# Reading a nanobody interface on an anti-sigma factor antagonist

The starting design is a 117-residue nanobody that sits against a helical patch of its target, a bacterial anti-sigma factor antagonist. All structures and binding outcomes here come from computation, with no laboratory measurement behind them.

Target sequence: MEILKTEEHGVIILSPDGRLDSNSAPILEQEIGLIDSDDKGHHLLLDFSRVEYISSAGLRVVLKTVKERQTASKAFAVSNMQDHVREVFEISGFDSYVTIHHDTLKAIESFKV

Starting nanobody: QVQLVESGGGLVQAGDSLRLSCAASGRTDGLLYMGWFRQAPGKERERVASINLNLGIGDYADSVKGRFTISRDNAKRTLYLQMNTLKPEDTAVYYCAALLADFPIYWGQGTQVTVSS

Predicted structure:
Amino acid sequence: MEILKTEEHGVIILSPDGRLDSNSAPILEQEIGLIDSDDKGHHLLLDFSRVEYISSAGLRVVLKTVKERQTASKAFAVSNMQDHVREVFEISGFDSYVTIHHDTLKAIESFKV
Amino acid sequence: QVQLVESGGGLVQAGDSLRLSCAASGRTDGLLYMGWFRQAPGKERERVASINLNLGIGDYADSVKGRFTISRDNAKRTLYLQMNTLKPEDTAVYYCAALLADFPIYWGQGTQVTVSS
Repeated sequence: MEILKTEEHGVIILSPDGRLDSNSAPILEQEIGLIDSDDKGHHLLLDFSRVEYISSAGLRVVLKTVKERQTASKAFAVSNMQDHVREVFEISGFDSYVTIHHDTLKAIESFKV
Repeated sequence: QVQLVESGGGLVQAGDSLRLSCAASGRTDGLLYMGWFRQAPGKERERVASINLNLGIGDYADSVKGRFTISRDNAKRTLYLQMNTLKPEDTAVYYCAALLADFPIYWGQGTQVTVSS
């Protein structure tokens, strides 16, 4: 799994490419952890436009990120989910806990930086 | 390798009730969640209700809270959706769905629900 990292207007954008499963979910978790440890108050956006699949392990990483960033008063959202990935969030009920945007640009604007 | 077969759809009038059933077969060990989605013509498929199979706790779309109830039998081989106080906007094909770890969602073939005014 490759993860593109960009920064726009105080928002760090991570863009994973491929499958978020039990083998690759730790890679995303580690990258988020590095951002959090070196954090200068940036908001975090996961751009899921190139995420083709997500497992329960991937869902766990996203939920952990929500909890940790909420505790630290740092904003977090996910954008651009493919329909079948969004359906995994919906069947699990995790869409109630995660801020999800259809559009990355609107996600960035919503952070009100 | 899970097969899902829905039943119980039909044509009803607004205010009526229906009960949908979903029979699951095949390798059902390792199921994490089951749920009901619906798709109206020209719209994207949306989650109606889902249940965590380990905790037995249901989750509902706002549009159906208080009207629909998701449940399963004690053997956990049949999923139900009790739909009360049906409205014309509930008209859709209803799909049973199941999520296992490290697999895509398994889908049933769908059952049509039509609510006339």

Residues are numbered sequentially along each chain, without an antibody numbering scheme. The binder's Y33 (CDR1), F37 (framework), S50 (CDR2) and L99 (CDR3) gather around target I91. In the framework, E44 and R45 form salt bridges with target R86 and E87, while R47 hydrogen-bonds to the backbone of target E90. Further along CDR3, binder residues 102 to 104 lie against target Y53, and I105 rests on target E87 and V88.

Each round mutates the parent, meaning the best binder so far, and is judged against it.

## Round 1

What does G35->P do in CDR1? It is predicted to diminish binding sharply. G35 only grazes target I91, yet the proline variant has no reliable docked position. Proline restricts the backbone and removes an amide hydrogen, so it may distort the strand beneath the interface.

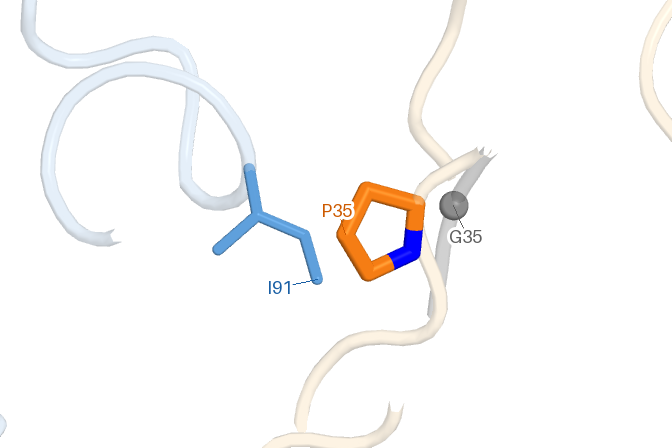
G35->P near target I91, overlaid on the parent's pose, with the old side chain gray, the new one orange and target residues blue. These views use one predicted model apiece and draw its polar contacts as dashes; the text follows the consensus of the predictions, so the two can differ.

## Round 2

How do Y33->H in CDR1 and F103->L in CDR3 fare together? The pair scores about level with the parent, which stays in place. H33 keeps tyrosine's packing on target I91 and S92, plausibly because it is also a flat ring. L103 loses the backbone hydrogen bond to target Y53, while binder R47 gains a salt bridge with target D95. Gains and losses may cancel.

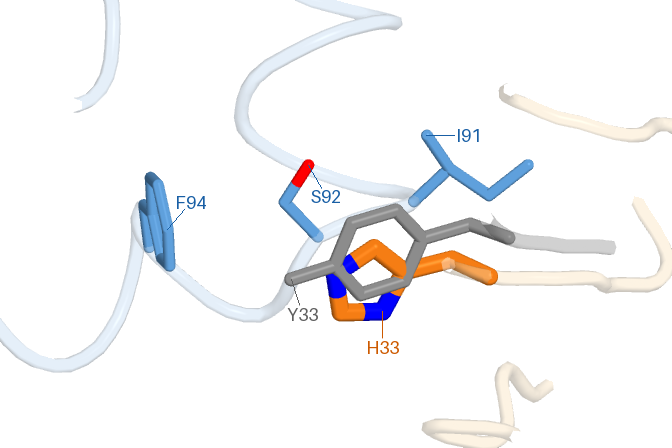
Y33->H beside target I91, S92 and F94.

## Round 3

What follows from I105->H in CDR3? The variant scores far below the parent. I105 packs on target E87 and V88, whereas the histidine variant cannot be placed with confidence. A polar ring is probably a poor substitute for branched hydrocarbon against valine.

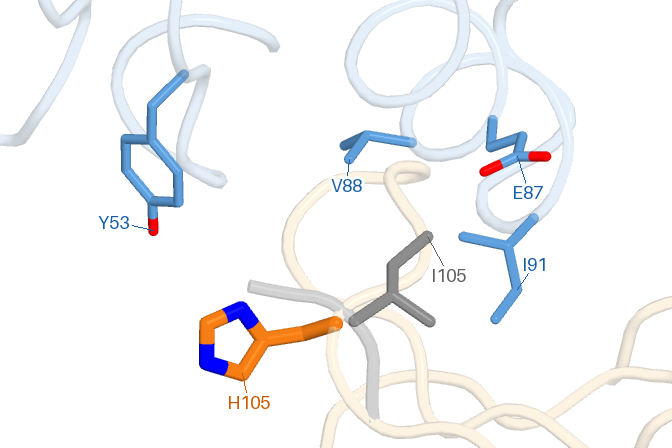
I105->H overlaid on the parent's pose, with target Y53, E87, V88 and I91.

## Round 4

What is the effect of L99->P in CDR3? It is predicted to destabilize the complex severely. L99 lies against target I91, and no trustworthy pose remains after the change. Proline likely both shortens that hydrophobic reach and alters the path of the loop.

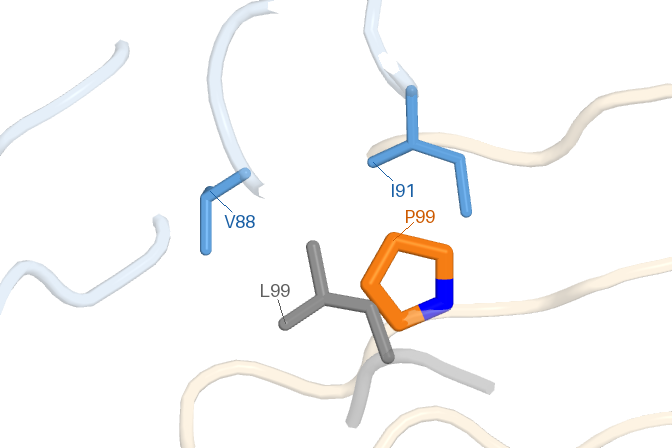
L99->P beside target V88 and I91.

## Round 5

What happens with L31->I in CDR1 and D59->I in CDR2? Together they are predicted to boost binding, and both carry forward. Binder residue 31 has no steady target contact before or after. D59 brushes target G93 and S96, I59 brushes only G93, and binder R47 gains a salt bridge with target D95. Removing a negative charge near that aspartate could help, but neither mutation is tested alone.

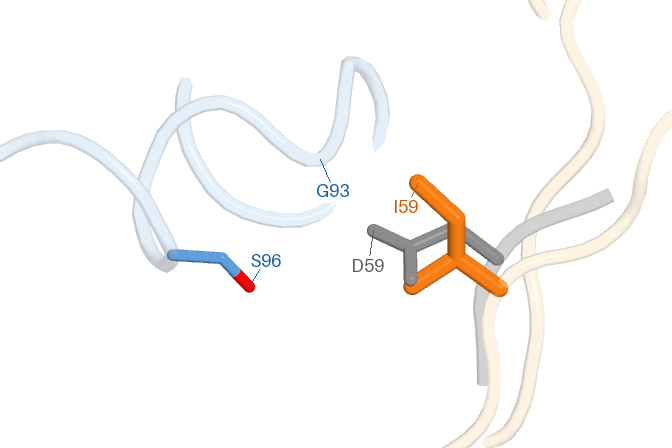
D59->I near target G93 and S96.

## Round 6

How does P104->I in CDR3 compare? It scores above the parent and takes its place. Proline's packing on target Y53 disappears, and isoleucine finds no lasting contact of its own. However, binder F103 now packs on target S56 and L59, and binder A97 on target I91.

Binder F37 loses its contact with target E87, and binder E44 leaves both its salt bridge with target R86 and its like-charged neighbor, target D83. The benefit seems indirect: without proline, the loop may be freer to seat F103.

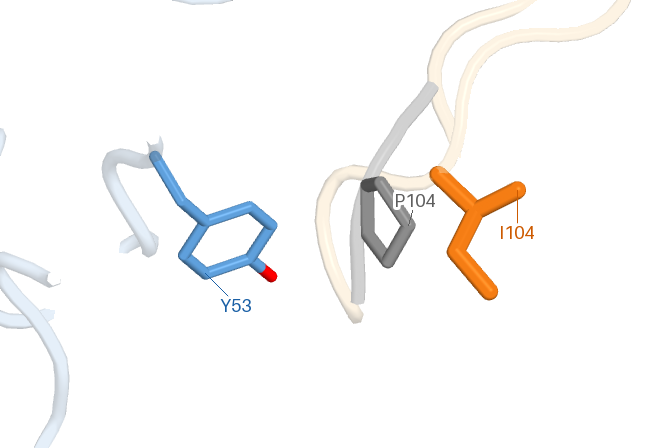
P104->I near target Y53.

## Round 7

What comes of Y33->L with D102->N in CDR3? The combination is predicted to diminish binding greatly. In the parent, Y33 packs on target I91 and S92, and the backbone of D102 hydrogen-bonds to target Y53. The variant's placement is too uncertain to show which change matters, although asparagine could in principle keep a backbone bond.

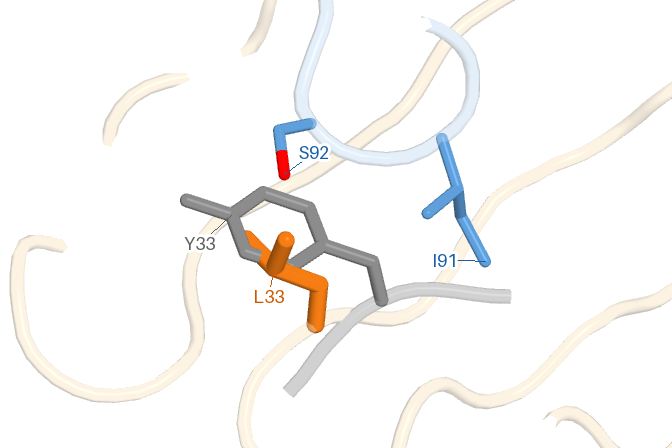
Y33->L beside target I91 and S92.

## Round 8

How does Y33->D perform? It scores below the parent. D33 still touches target I91 and S92, and binder R47 adds packing on target E90. Touching the same residues need not mean covering them equally well: a short, charged group probably shields isoleucine less effectively than an aromatic ring.

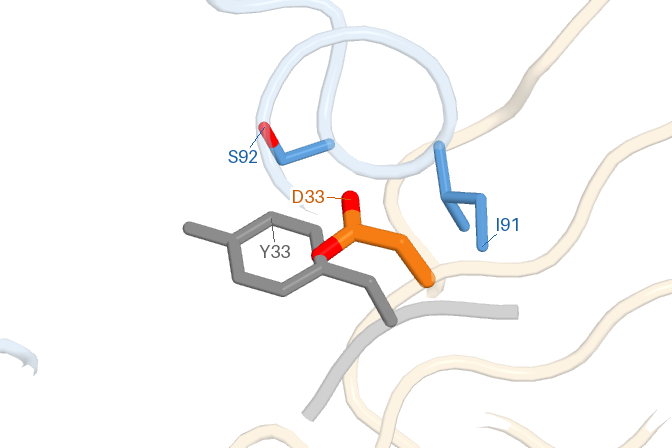
Y33->D beside target I91 and S92.

## Round 9

And Y33->E? This mutation is predicted to destabilize the complex strongly. Tyrosine's packing on target I91 and S92 gives way to an uncertain binding mode. Placing a carboxylate against a hydrophobic side chain is likely costly, though the contacts do not explain why glutamate fares worse than aspartate.

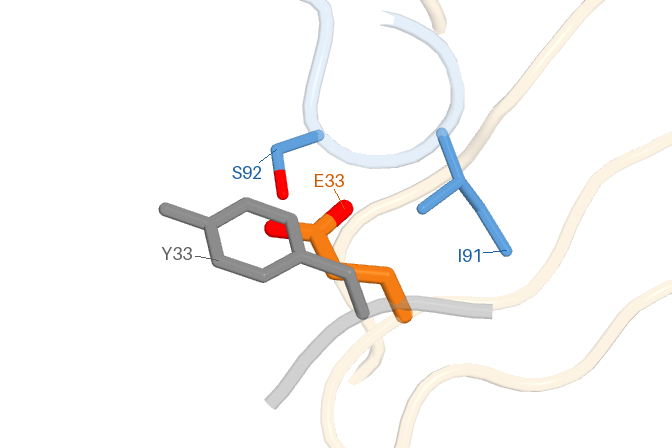
Y33->E beside target I91 and S92.

## Round 10

What about Y33->Q? The variant lands far below the parent in score. Q33 retains contact with target I91 and S92, but binder A97 comes away from I91 and binder L99 from target V88. New packing of binder R47 on target E90 and binder I105 on target H84 does not compensate. Glutamine is neutral, so charge alone cannot explain this position's sensitivity, and the missing ring is a likelier common cause.

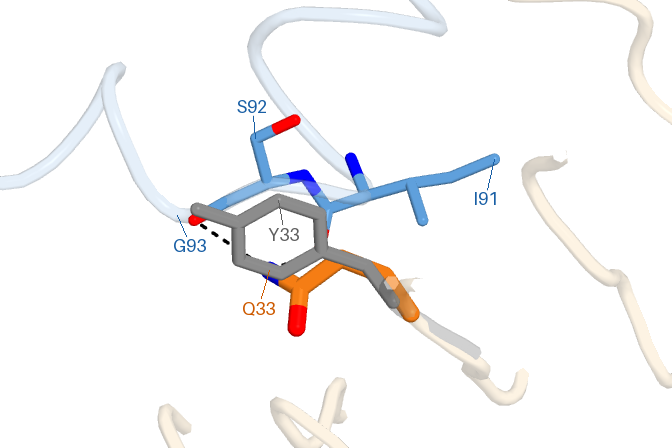
Y33->Q with target I91, S92 and G93.

## Round 11

What do D102->W and F103->I do in CDR3? They are predicted to diminish binding drastically, and no dependable pose emerges. In the parent, D102 bonds through its backbone to target Y53, while F103 packs on target S55, S56, L59 and V88 and makes a backbone hydrogen bond to target H84. Tryptophan may crowd the loop, or isoleucine may underfill the ring's site, but the pair leaves these possibilities unresolved.

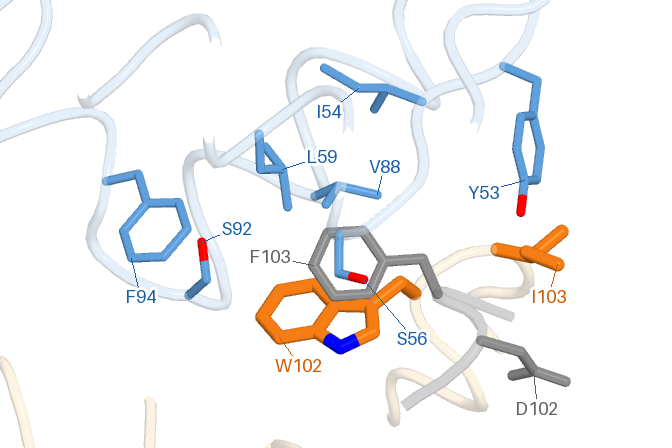
D102->W and F103->I among target Y53, I54, S56, L59, V88, S92 and F94.

## Round 12

How does I105->H behave in the current parent? It scores below that parent, though by less than it trailed in round 3. I105 packs on target E87, V88 and I91. H105 keeps E87 and I91, hydrogen-bonds to E87 and reaches target H84, but loses V88. Binder Y33, L99 and F103 also gain packing on target F94, S92 and I54, respectively. Hydrophobic contact with V88 appears to be worth more than these additions.

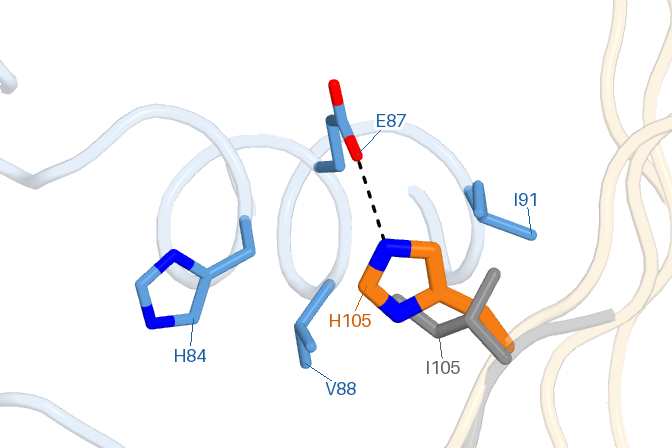
I105->H with target H84, E87, V88 and I91.

## Round 13

What results from S50->E in CDR2? The prediction is a heavily destabilized complex. S50 hydrogen-bonds to the backbone of target I91, and the glutamate variant docks with little certainty. Serine's small hydroxyl can donate to a backbone carbonyl, while a longer, charged carboxylate cannot and probably lacks room.

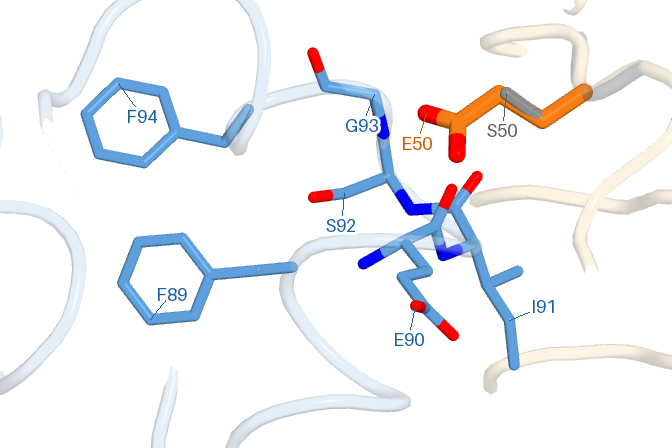
S50->E overlaid on the parent's pose, with target residues F89 through F94.

## Round 14

Where does G35->K leave the design? It scores far below the parent. Glycine sits just within reach of target I91, and lysine yields no credible docked arrangement. Since proline also fares badly here, glycine's value may be the space it leaves for the target helix.

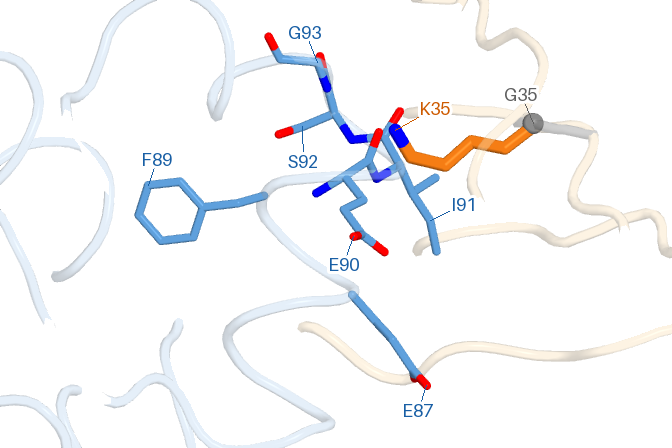
G35->K overlaid on the parent's pose, with target E87 and F89 through G93.

## Round 15

What does I105->Y bring? Predicted binding diminishes steeply. Isoleucine nestles against target E87, V88 and I91, but with tyrosine the complex has no well-defined pose. Taken with histidine, this suggests that rings fit the site poorly.

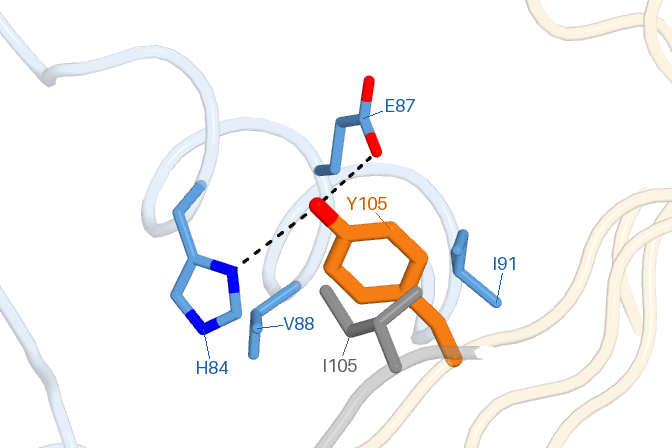
I105->Y with target H84, E87, V88 and I91.

## Round 16

How does I105->V turn out? It is predicted to diminish binding. Valine keeps target I91 but loses target E87 and V88. With one carbon fewer, it seems too short to span the patch despite being hydrophobic.

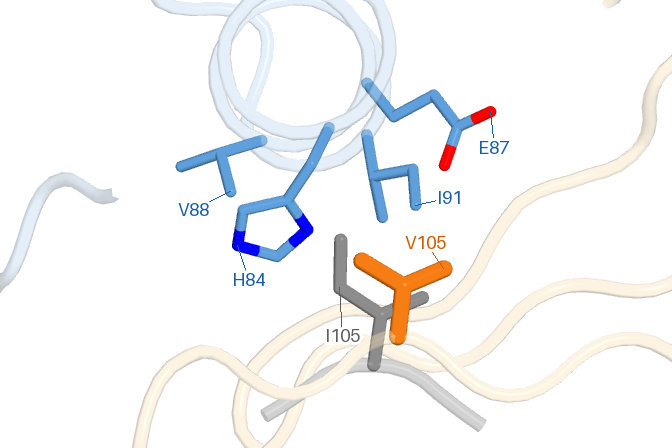
I105->V with target H84, E87, V88 and I91.

## Round 17

What happens when Y33->H accompanies I59->D? The pair scores far below the parent. H33 still packs on target I91 and S92. Binder residue 59 trades packing on target G93 for a hydrogen bond to target S96 and a like charge close to target D95. Binder S50 and D102 lose their hydrogen bonds to target I91 and Y53, despite added packing by binder R47 and I105.

Repulsion at binder position 59 would fit round 5, but histidine may also contribute, since round 2 tests it with a different parent and partner mutation.

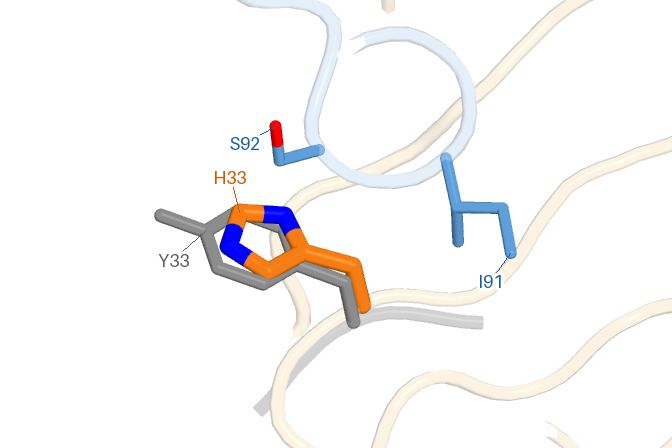
Y33->H beside target I91 and S92.

## Round 18

What does Y33->L do alone? It is predicted to destabilize the complex severely. The tyrosine contacts with target I91 and S92 are replaced by no reliable pose, so hydrophobicity without a ring appears insufficient. This mutation could account for round 7 by itself, leaving the effect of D102->N unknown.

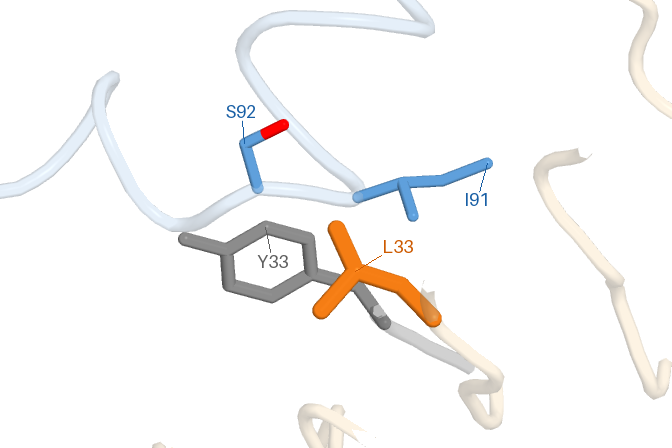
Y33->L with target I91 and S92.

## Round 19

How does I105->L fare? It is predicted to stabilize the complex and is kept. Leucine packs on the same target residues as isoleucine: E87, V88 and I91. Binder F37 regains target E87, and binder E44 recovers its salt bridge with target R86, along with its proximity to target D83. Binder I59 and A97 lose their packing on target G93 and I91. Moving the branch one carbon outward may let the framework settle against the helix differently.

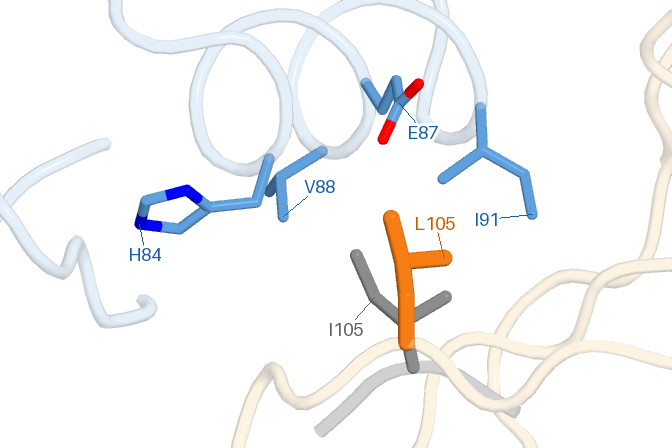
I105->L with target H84, E87, V88 and I91.

## The resulting design

The best design is the round 19 variant, which carries L31->I, D59->I, P104->I and I105->L. It scores far above the starting nanobody, and its interface is predicted with confidence.

Final nanobody: QVQLVESGGGLVQAGDSLRLSCAASGRTDGILYMGWFRQAPGKERERVASINLNLGIGIYADSVKGRFTISRDNAKRTLYLQMNTLKPEDTAVYYCAALLADFILYWGQGTQVTVSS

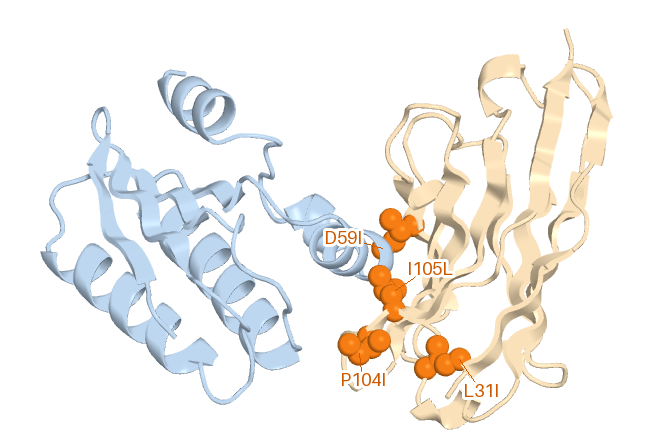
The whole final complex, with the target pale blue, the binder pale orange and side chains that differ from the start as orange spheres.

## What this target wants

The predictions favor a close, largely hydrophobic fit around target V88 and I91. On the binder, that means tyrosine at 33, leucine at 99 and a medium-sized aliphatic residue at 105, where leucine does best. Glycine at 35 and serine at 50 appear to leave room for the helix, with serine also bonding to its backbone.

In CDR3, the predictions prefer isoleucine to proline at 104, apparently because F103 can then lie against target S56 and L59. Around this core, binder F37 and W107 pack on target E87, while binder E44, R45 and R47 pair with target R86, E87 and D95. These framework residues are never mutated, so their importance is inferred from contacts alone.

The computed outcomes argue against ringless side chains at binder position 33, proline or lysine at 35, glutamate at 50, proline at 99, and rings or the shorter valine at 105. Less certainly, they also disfavor a negative charge at binder position 59, near target D95.